# Reviewing an antibody Fv against a Herbaspirillum DUF2513 protein

A methionine in a short loop between two strands was the landmark of this site on the DUF2513 domain-containing protein from Herbaspirillum. Both chains of the starting antibody Fv met it, and the heavy chain also reached the neighbouring helices.

Target sequence: MKRDKALMGEILKQLASFGTLYGDVEKIQSALPGQVAPEVILHHLRLLYDRGLAAVDMHNFWRVTDQGYDALEAGGDLFSKHDAPPPGHRGIDN

Starting Fv: VH: QVQLVQSGAEVKKPGASVKVSCKAFGYTFGAYSIHWVRQAPGQGLEWVGWIILLLGKTRYAQKFQGRVTMTRDTSISTAYMELSRLRSDDTAVYYCARIGGSPGKLGYLYWGQGTMVTVSS VL: DIQMTQSPSSVSASVGDRVTIACQASQSVGSYFNWYQQRPGKAPQLLIYKASSLQSGVPSRFSGSGSGTDFTLTINSLQPEDFATYYCQQTGGTTVTFGGGTKLEIK

Predicted structure:
Amino acid sequence: MKRDKALMGEILKQLASFGTLYGDVEKIQSALPGQVAPEVILHHLRLLYDRGLAAVDMHNFWRVTDQGYDALEAGGDLFSKHDAPPPGHRGIDN
Amino acid sequence: QVQLVQSGAEVKKPGASVKVSCKAFGYTFGAYSIHWVRQAPGQGLEWVGWIILLLGKTRYAQKFQGRVTMTRDTSISTAYMELSRLRSDDTAVYYCARIGGSPGKLGYLYWGQGTMVTVSS
Amino acid sequence: DIQMTQSPSSVSASVGDRVTIACQASQSVGSYFNWYQQRPGKAPQLLIYKASSLQSGVPSRFSGSGSGTDFTLTINSLQPEDFATYYCQQTGGTTVTFGGGTKLEIK
Repeated sequence: MKRDKALMGEILKQLASFGTLYGDVEKIQSALPGQVAPEVILHHLRLLYDRGLAAVDMHNFWRVTDQGYDALEAGGDLFSKHDAPPPGHRGIDN
Repeated sequence: QVQLVQSGAEVKKPGASVKVSCKAFGYTFGAYSIHWVRQAPGQGLEWVGWIILLLGKTRYAQKFQGRVTMTRDTSISTAYMELSRLRSDDTAVYYCARIGGSPGKLGYLYWGQGTMVTVSS
Repeated sequence: DIQMTQSPSSVSASVGDRVTIACQASQSVGSYFNWYQQRPGKAPQLLIYKASSLQSGVPSRFSGSGSGTDFTLTINSLQPEDFATYYCQQTGGTTVTFGGGTKLEIK
């Protein structure tokens, strides 16, 4: 399944709009423009998770991470410099 | 019409392993977590662990650490729980469960039928 | 882990009685707290989620209350079909804990 950068950004934006509430796939789907299949939403949620921009709990409820808010506050362009894989050593340098 | 269908009863000897399956119907498999719960005969409910099916991420109750492994096969919408080094006090019915949708999202609304695992010498 | 203390462990009551079952968490779980009914030989069934919300199809004689650490299930006007074991559950952390159960016997 291909990566849709605009969809990743829109999912993250919708998750942030939920405030203190967590979002599940059904709530995210209802908040997105158009008709997006749940499998497509899950794929992009995984990509947001891989970038550290979204997190999930044991109920499978999704939220925006602190890094995800940083990305949204930087104008919503999540991906100009993010198309390359993240460095594997980031945890060591922190 | 969410349904969770589990594999059949098993009889095992101490020291063996058992792998119980839970096949999901009626919803997008990766959209929800699966929890595993067991109940020994005449006893209470005991949480074993959960798996976030999209990620394969797991958490186990401390008492099962090192003996339980939870996995999934997304191609057949099936979750698995494997328990190793079985002993007689592992004799129980093993359930898989999923949280409800709206409005029952926080509780286990959907349960499998249970899988009896008997460990006898 | 969060410990759940459920009381009483068993209760005998008559049809029409009010029955109260208590559950206490060792630390606050907010409203991440549920009640289940289990009939003999069956999987548990969700009665109440989020401490006080009645699951669809559950009779209105069941109610839940509490938040934080102290929770109560109340059955008003007990019916013969309410013979079952009741379990509380917390989901407020990264692990899940059930109470020890309350066996309700109808006389």

That methionine was M58. Target residues have no prefix, binder residues carry H: (heavy) or L: (light), and numbering is sequential along each chain. All structures were computed, and every outcome came from comparing predicted interfaces rather than from measurement.

## Round 1: L:T94D

L:T94, in CDR-L3, only grazed M58. The L:T94D variant probably bound more strongly, according to the prediction, and became the current lead. Aspartate was just as peripheral, but backbone hydrogen bonds appeared from H:S33 to N60, H:S102 to D24 and H:G104 to Y22, suggesting an indirect effect on the pose.

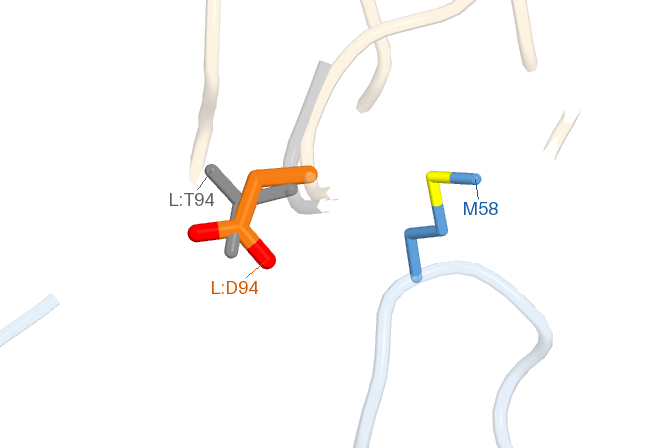
L:T94D beside M58, with the old side chain gray, the new one orange and the target blue. Here and below, any dashes link polar atoms that lie close in one sampled model; the text goes by what most predictions agree on, which may be fewer bonds.

## Round 2: L:T95L

The adjacent L:T95 also brushed M58. Applied to the current lead, L:T95L was predicted to hurt binding and was dropped. Leucine found no lasting partner, and the H:G104 bond to Y22 disappeared, so the added hydrophobic surface apparently bought nothing.

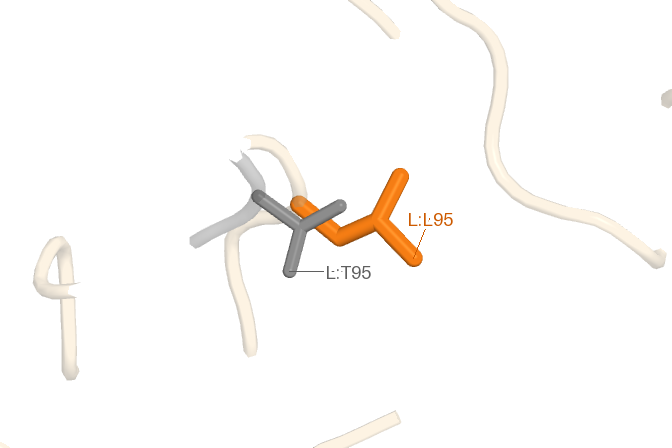
L:T95L, with no target residue near enough to draw.

## Round 3: H:Y32E and H:S102K

H:Y32 in CDR-H1 hydrogen-bonded to E26, and H:S102 in CDR-H3 to Y22 and D24. The modelled interface after both replacements was plausibly less stable. H:E32 made a backbone bond to N60, H:K102 only skimmed D24 and E26, and H:T28 lost contacts with P38 and E39. Either placing glutamate near an acidic patch or losing the serine's bonds could have been responsible.

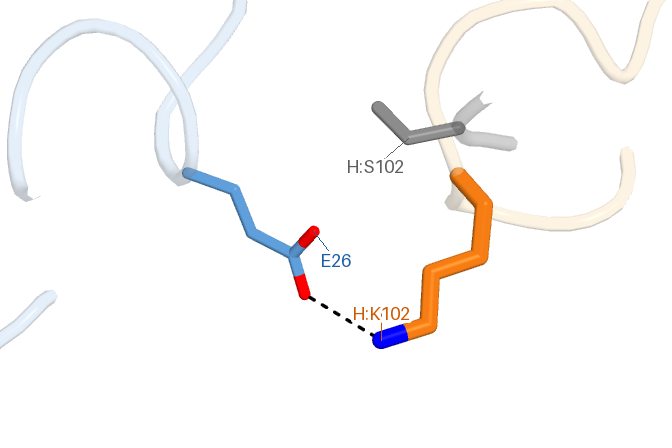
H:S102K near E26, with the old binder laid onto the new pose.

## Round 4: H:Y32L and H:G104W

H:Y32 still bonded to E26, while the backbone of H:G104 in CDR-H3 bonded to Y22. The double variant was predicted to bind far less strongly. Leucine rested on N60, tryptophan scarcely reached T20 and F61, and bonds to Y22, D24 and E39 went. The loop may have needed glycine's flexibility, though that replacement was not isolated.

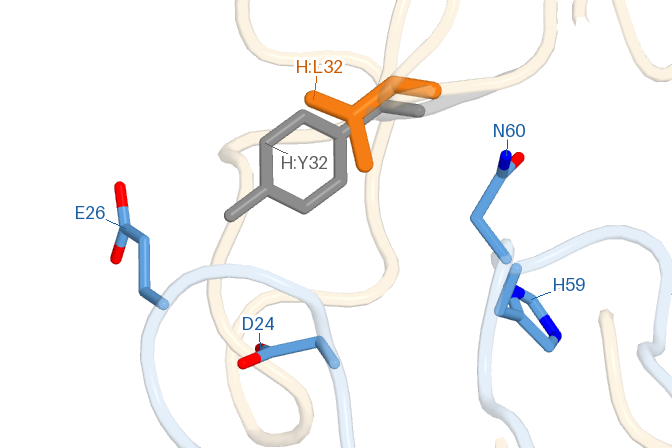
H:Y32L with D24, E26, H59 and N60.

## Round 5: L:D94Q

L:D94 lay at the fringe of M58. Replacing it with glutamine was predicted to be detrimental, so aspartate stayed. Glutamine reached the target's N94, but heavy-chain bonds to E39, N60 and Y22 were lost. Again, this position seemed to act through the overall pose.

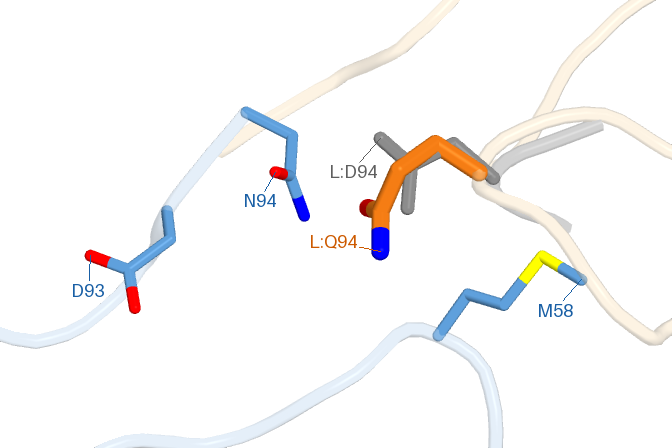
L:D94Q with the target's M58, D93 and N94.

## Round 6: H:K57L and L:T91D

H:K57 in CDR-H2 hardly met Y49, while L:T91 in CDR-L3 lay against H59. The computed interface after these replacements was plausibly more stable, and both entered the current lead. Leucine packed against Y49, and L:D91 held H59 through packing and a backbone bond, although H:S102 lost its backbone bond to D24. Leucine suits an aromatic face and a carboxylate can complement histidine, so either might have helped.

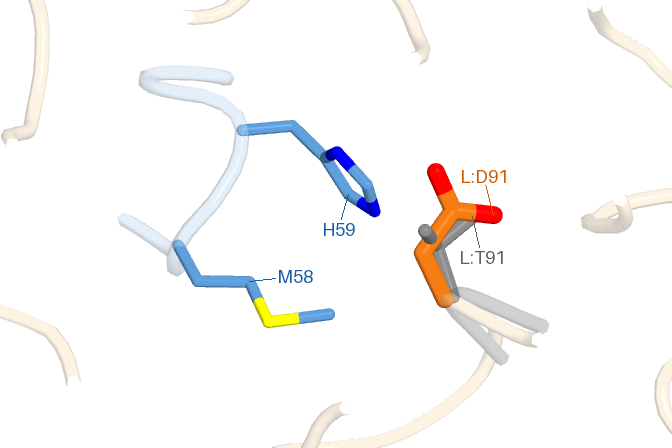
L:T91D beside M58 and H59.

## Round 7: H:S33N

H:S33 in CDR-H1 hydrogen-bonded to N60 and the M58 backbone. The H:S33N variant probably bound less strongly, as modelled. Asparagine bonded to the backbones of D57 and M58 but merely leaned on N60. The shorter serine likely fitted this loop's polar groups better.

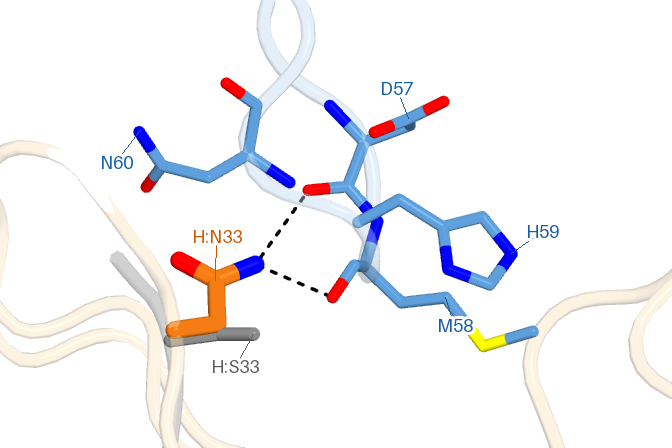
H:S33N with D57, M58, H59 and N60.

## Round 8: H:Y32K and H:K105H

H:Y32 bonded to E26, whereas H:K105 in CDR-H3 had no consistent partner. Together, the replacements were predicted to be detrimental to binding. H:K32 formed a salt bridge with D24, and H:H105 remained unengaged. The bridge may not have repaid the cost of shedding water, but the contacts gave no clear explanation.

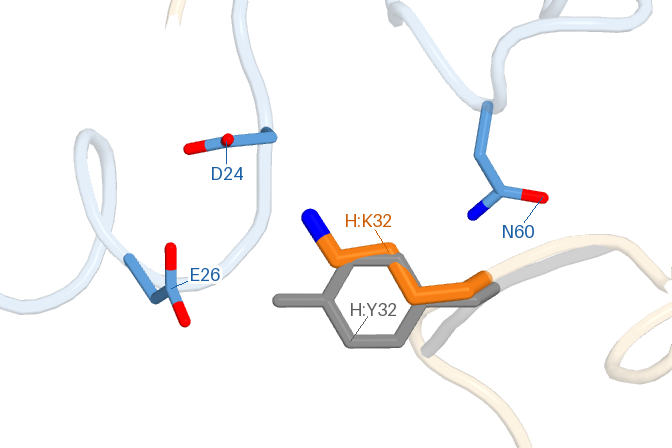
H:Y32K with D24, E26 and N60.

## Round 9: L:D91V and L:V96I

In CDR-L3, L:D91 held H59 and L:V96 touched M58. The predicted interface after this pair was far less stable. Both positions kept their contacts, while H:H35 stopped packing against M58. That modest change hardly explained the drop, although the lost charge or crowding around methionine might have contributed.

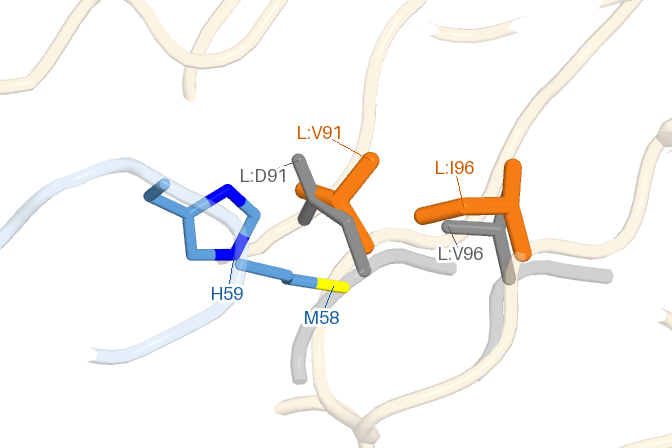
L:D91V and L:V96I beside M58 and H59.

## Round 10: H:L55Y and L:D91V

H:L55 in CDR-H2 lay against the helical residues R46 and Y49, and L:D91 against H59. This variant was expected to bind far less strongly. Its pose was too uncertain for contacts to be read. L:D91V was shared with the previous round, which made it a suspect without clearing the bulky tyrosine.

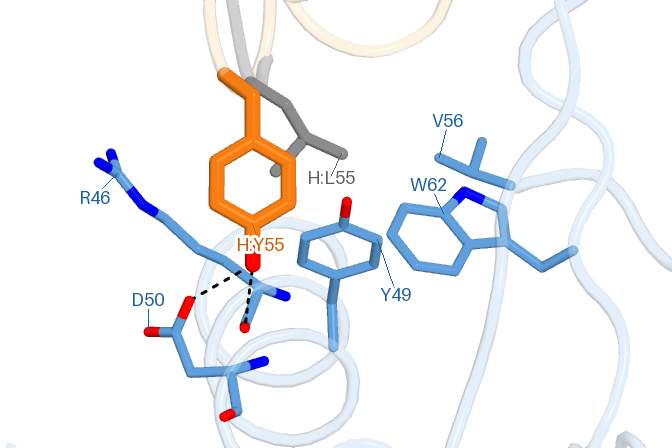
H:L55Y with R46, Y49, D50, V56 and W62.

## Round 11: H:L54A and H:L57I

In CDR-H2, H:L54 packed against L42 and W62 and made a backbone bond to R46, while H:L57 touched Y49. The pair was predicted to be severely detrimental. Alanine kept only the backbone bond, and isoleucine still met Y49. Lost hydrophobic packing was the likelier cause, even though H:L55 now reached W62.

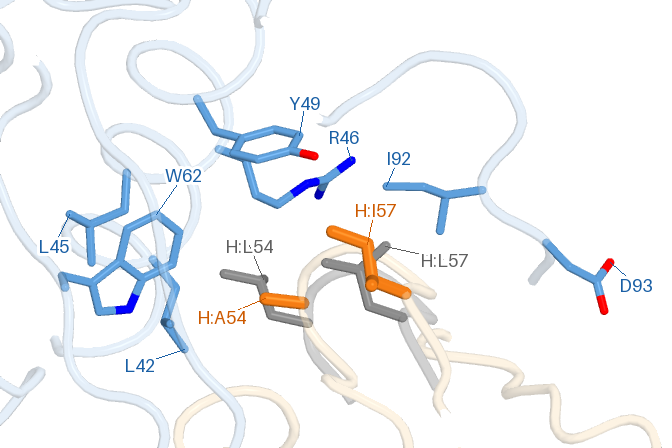
H:L54A and H:L57I with surroundings including L42, R46, Y49 and W62.

## Round 12: H:T28E and H:S33I

H:T28 in CDR-H1 rested on P38 and E39, and H:S33 bonded to M58 and N60. The modelled interface after both replacements was plausibly much less stable. Glutamate touched L42 and the similarly charged E39, while isoleucine met M58 and N60 without hydrogen bonds. Repulsion and unsatisfied polar groups were both credible causes.

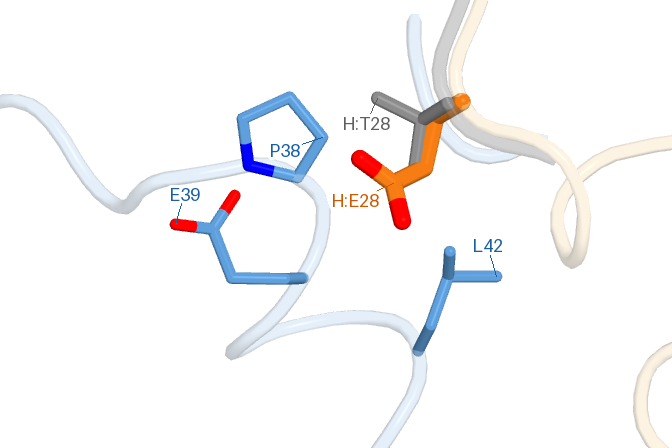
H:T28E with P38, E39 and L42.

## Round 13: H:S33F

H:S33, with its bonds to M58 and N60, was next replaced alone. The H:S33F variant was computed to bind far less strongly. The ring spread over V56, D57, M58 and N60, but the serine's bonds vanished, as did H:H35 packing against M58. Broader contact apparently could not substitute for a small polar fit.

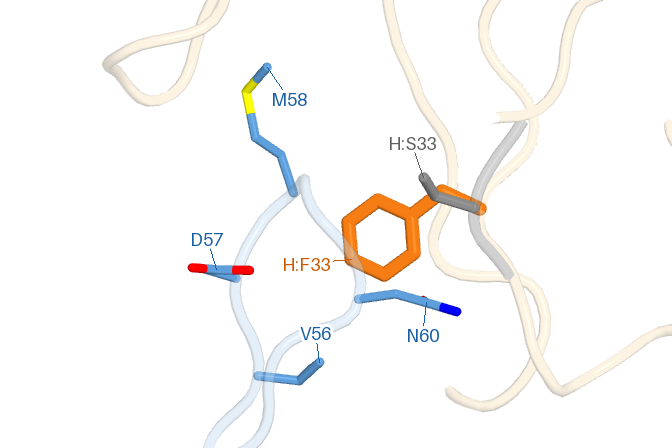
H:S33F with V56, D57, M58 and N60.

## Round 14: H:Y32H and H:P103K

H:Y32 bonded to E26, and H:P103 in CDR-H3 made no persistent contact. These replacements were predicted to benefit binding, and both joined the current lead. Histidine exchanged the E26 bond for a backbone bond to N60, and lysine lightly touched D24 and E26. H:A31 gained L42, while H:H35 lost its M58 packing. Positive charge near the acidic patch may have helped, but neither replacement was tested alone.

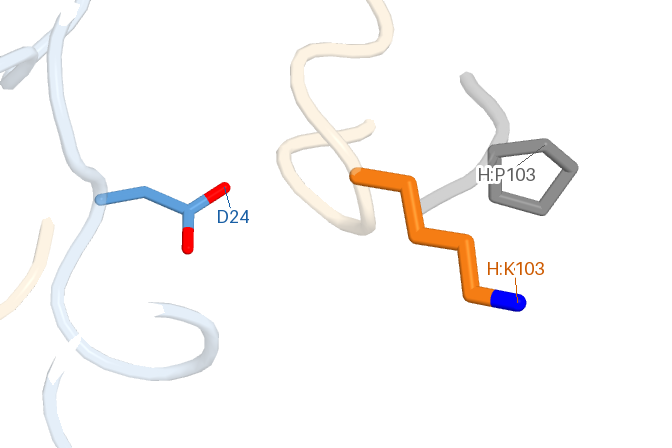
H:P103K near D24, with the old binder laid onto the new pose.

## Round 15: H:L55P and L:D91G

H:L55 covered R46 and Y49, and L:D91 held H59. The computed interface after this pair was far less stable. Proline kept only Y49, glycine merely brushed M58 and H59, and H:L54 lost W62. Loosening the helix and loop contacts together probably accounted for the decline.

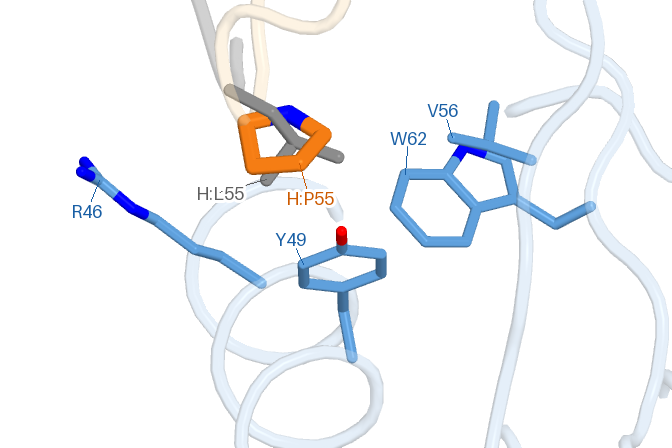
H:L55P with R46, Y49, V56 and W62.

## Round 16: H:A31D and H:K103Y

H:A31 in CDR-H1 sat against V25 and L42, while H:K103 grazed D24 and E26. The double variant probably bound less strongly, by prediction. Aspartate kept V25 and made a backbone bond to N60 but left L42. Tyrosine met L21 and Y22, with a backbone bond to D24. The shift toward negative charge beside an acidic surface may have outweighed these gains.

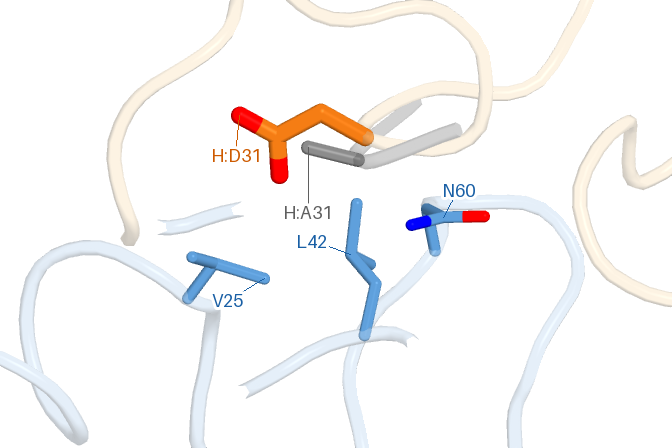
H:A31D with V25, L42 and N60.

## Round 17: H:G30P and H:L55A

H:G30 in CDR-H1 skimmed L42 and N60, and H:L55 lay on R46 and Y49. Applied together, the replacements were predicted to weaken binding. Proline stayed marginal, alanine lost R46, and CDR-H1 gave up contacts with P38, V25 and N60. A stiffer loop or thinner coverage of the helix could have explained this.

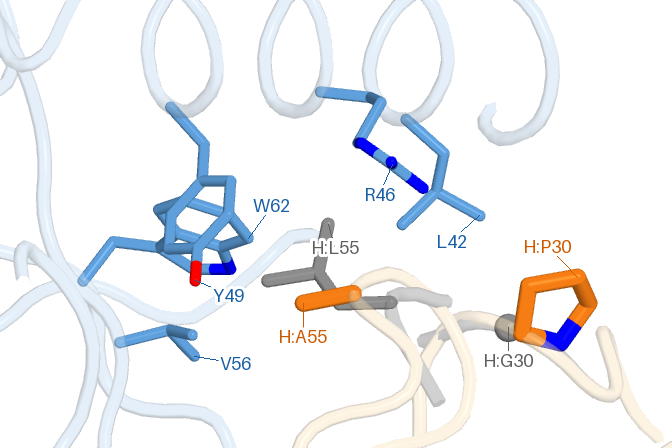
H:L55A and H:G30P with L42, R46, Y49, V56 and W62.

## Round 18: H:I52V and H:L54G

H:I52 in CDR-H2 touched V56, and H:L54 nestled among L42, R46 and W62. The modelled interface after both replacements was plausibly far less stable, so the current lead stood. Valine retained V56, but glycine kept only the backbone bond to R46. As in round 11, the missing leucine was the likely, though unisolated, cause.

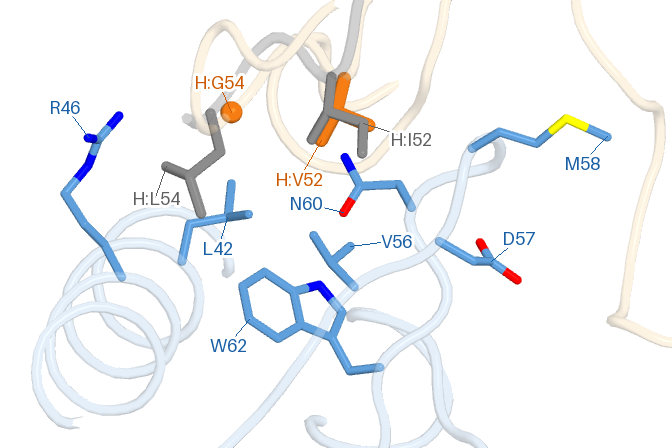
H:L54G and H:I52V with surroundings including L42, R46, V56 and W62.

## The resulting design

The best design came from round 14 and carried H:Y32H, H:K57L, H:P103K, L:T91D and L:T94D. Its interface was confidently predicted and ranked far above the starting one.

Final Fv: VH: QVQLVQSGAEVKKPGASVKVSCKAFGYTFGAHSIHWVRQAPGQGLEWVGWIILLLGLTRYAQKFQGRVTMTRDTSISTAYMELSRLRSDDTAVYYCARIGGSKGKLGYLYWGQGTMVTVSS VL: DIQMTQSPSSVSASVGDRVTIACQASQSVGSYFNWYQQRPGKAPQLLIYKASSLQSGVPSRFSGSGSGTDFTLTINSLQPEDFATYYCQQDGGDTVTFGGGTKLEIK

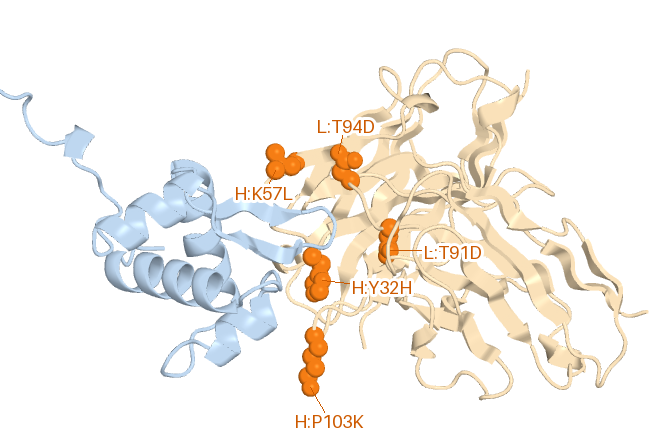
The final complex, with the target pale blue, the binder pale orange and side chains that differ from the start as orange spheres.

## What this target wants from a binder

At the M58 loop, the predictions favored a small hydrogen-bonding side chain at H:S33, where serine outperformed asparagine and phenylalanine in single replacements. H:W50 and L:V96 flanked M58, while H:I99, H:L106 and L:D91 surrounded H59. Every variant that removed L:D91 fared far worse, though always with a second replacement. Nearby, L:D94 was preferred to threonine or glutamine despite little direct contact.

Along L42, R46, Y49 and W62, the predictions favored leucine-sized hydrophobic side chains at H:L54, H:L55 and H:L57. Near D24 and E26, they favored H:H32 together with H:K103, alongside the small H:A31, H:S102 and H:G104. These preferences rested on paired replacements, and positive charge was no general remedy, since variants containing H:K32 or H:K102 fell behind.

The changes to avoid, on these predictions, were enlarging H:S33, trimming H:L54 or H:L55, giving up the light-chain aspartates, and adding acidic residues to CDR-H1 near D24, E26 or E39.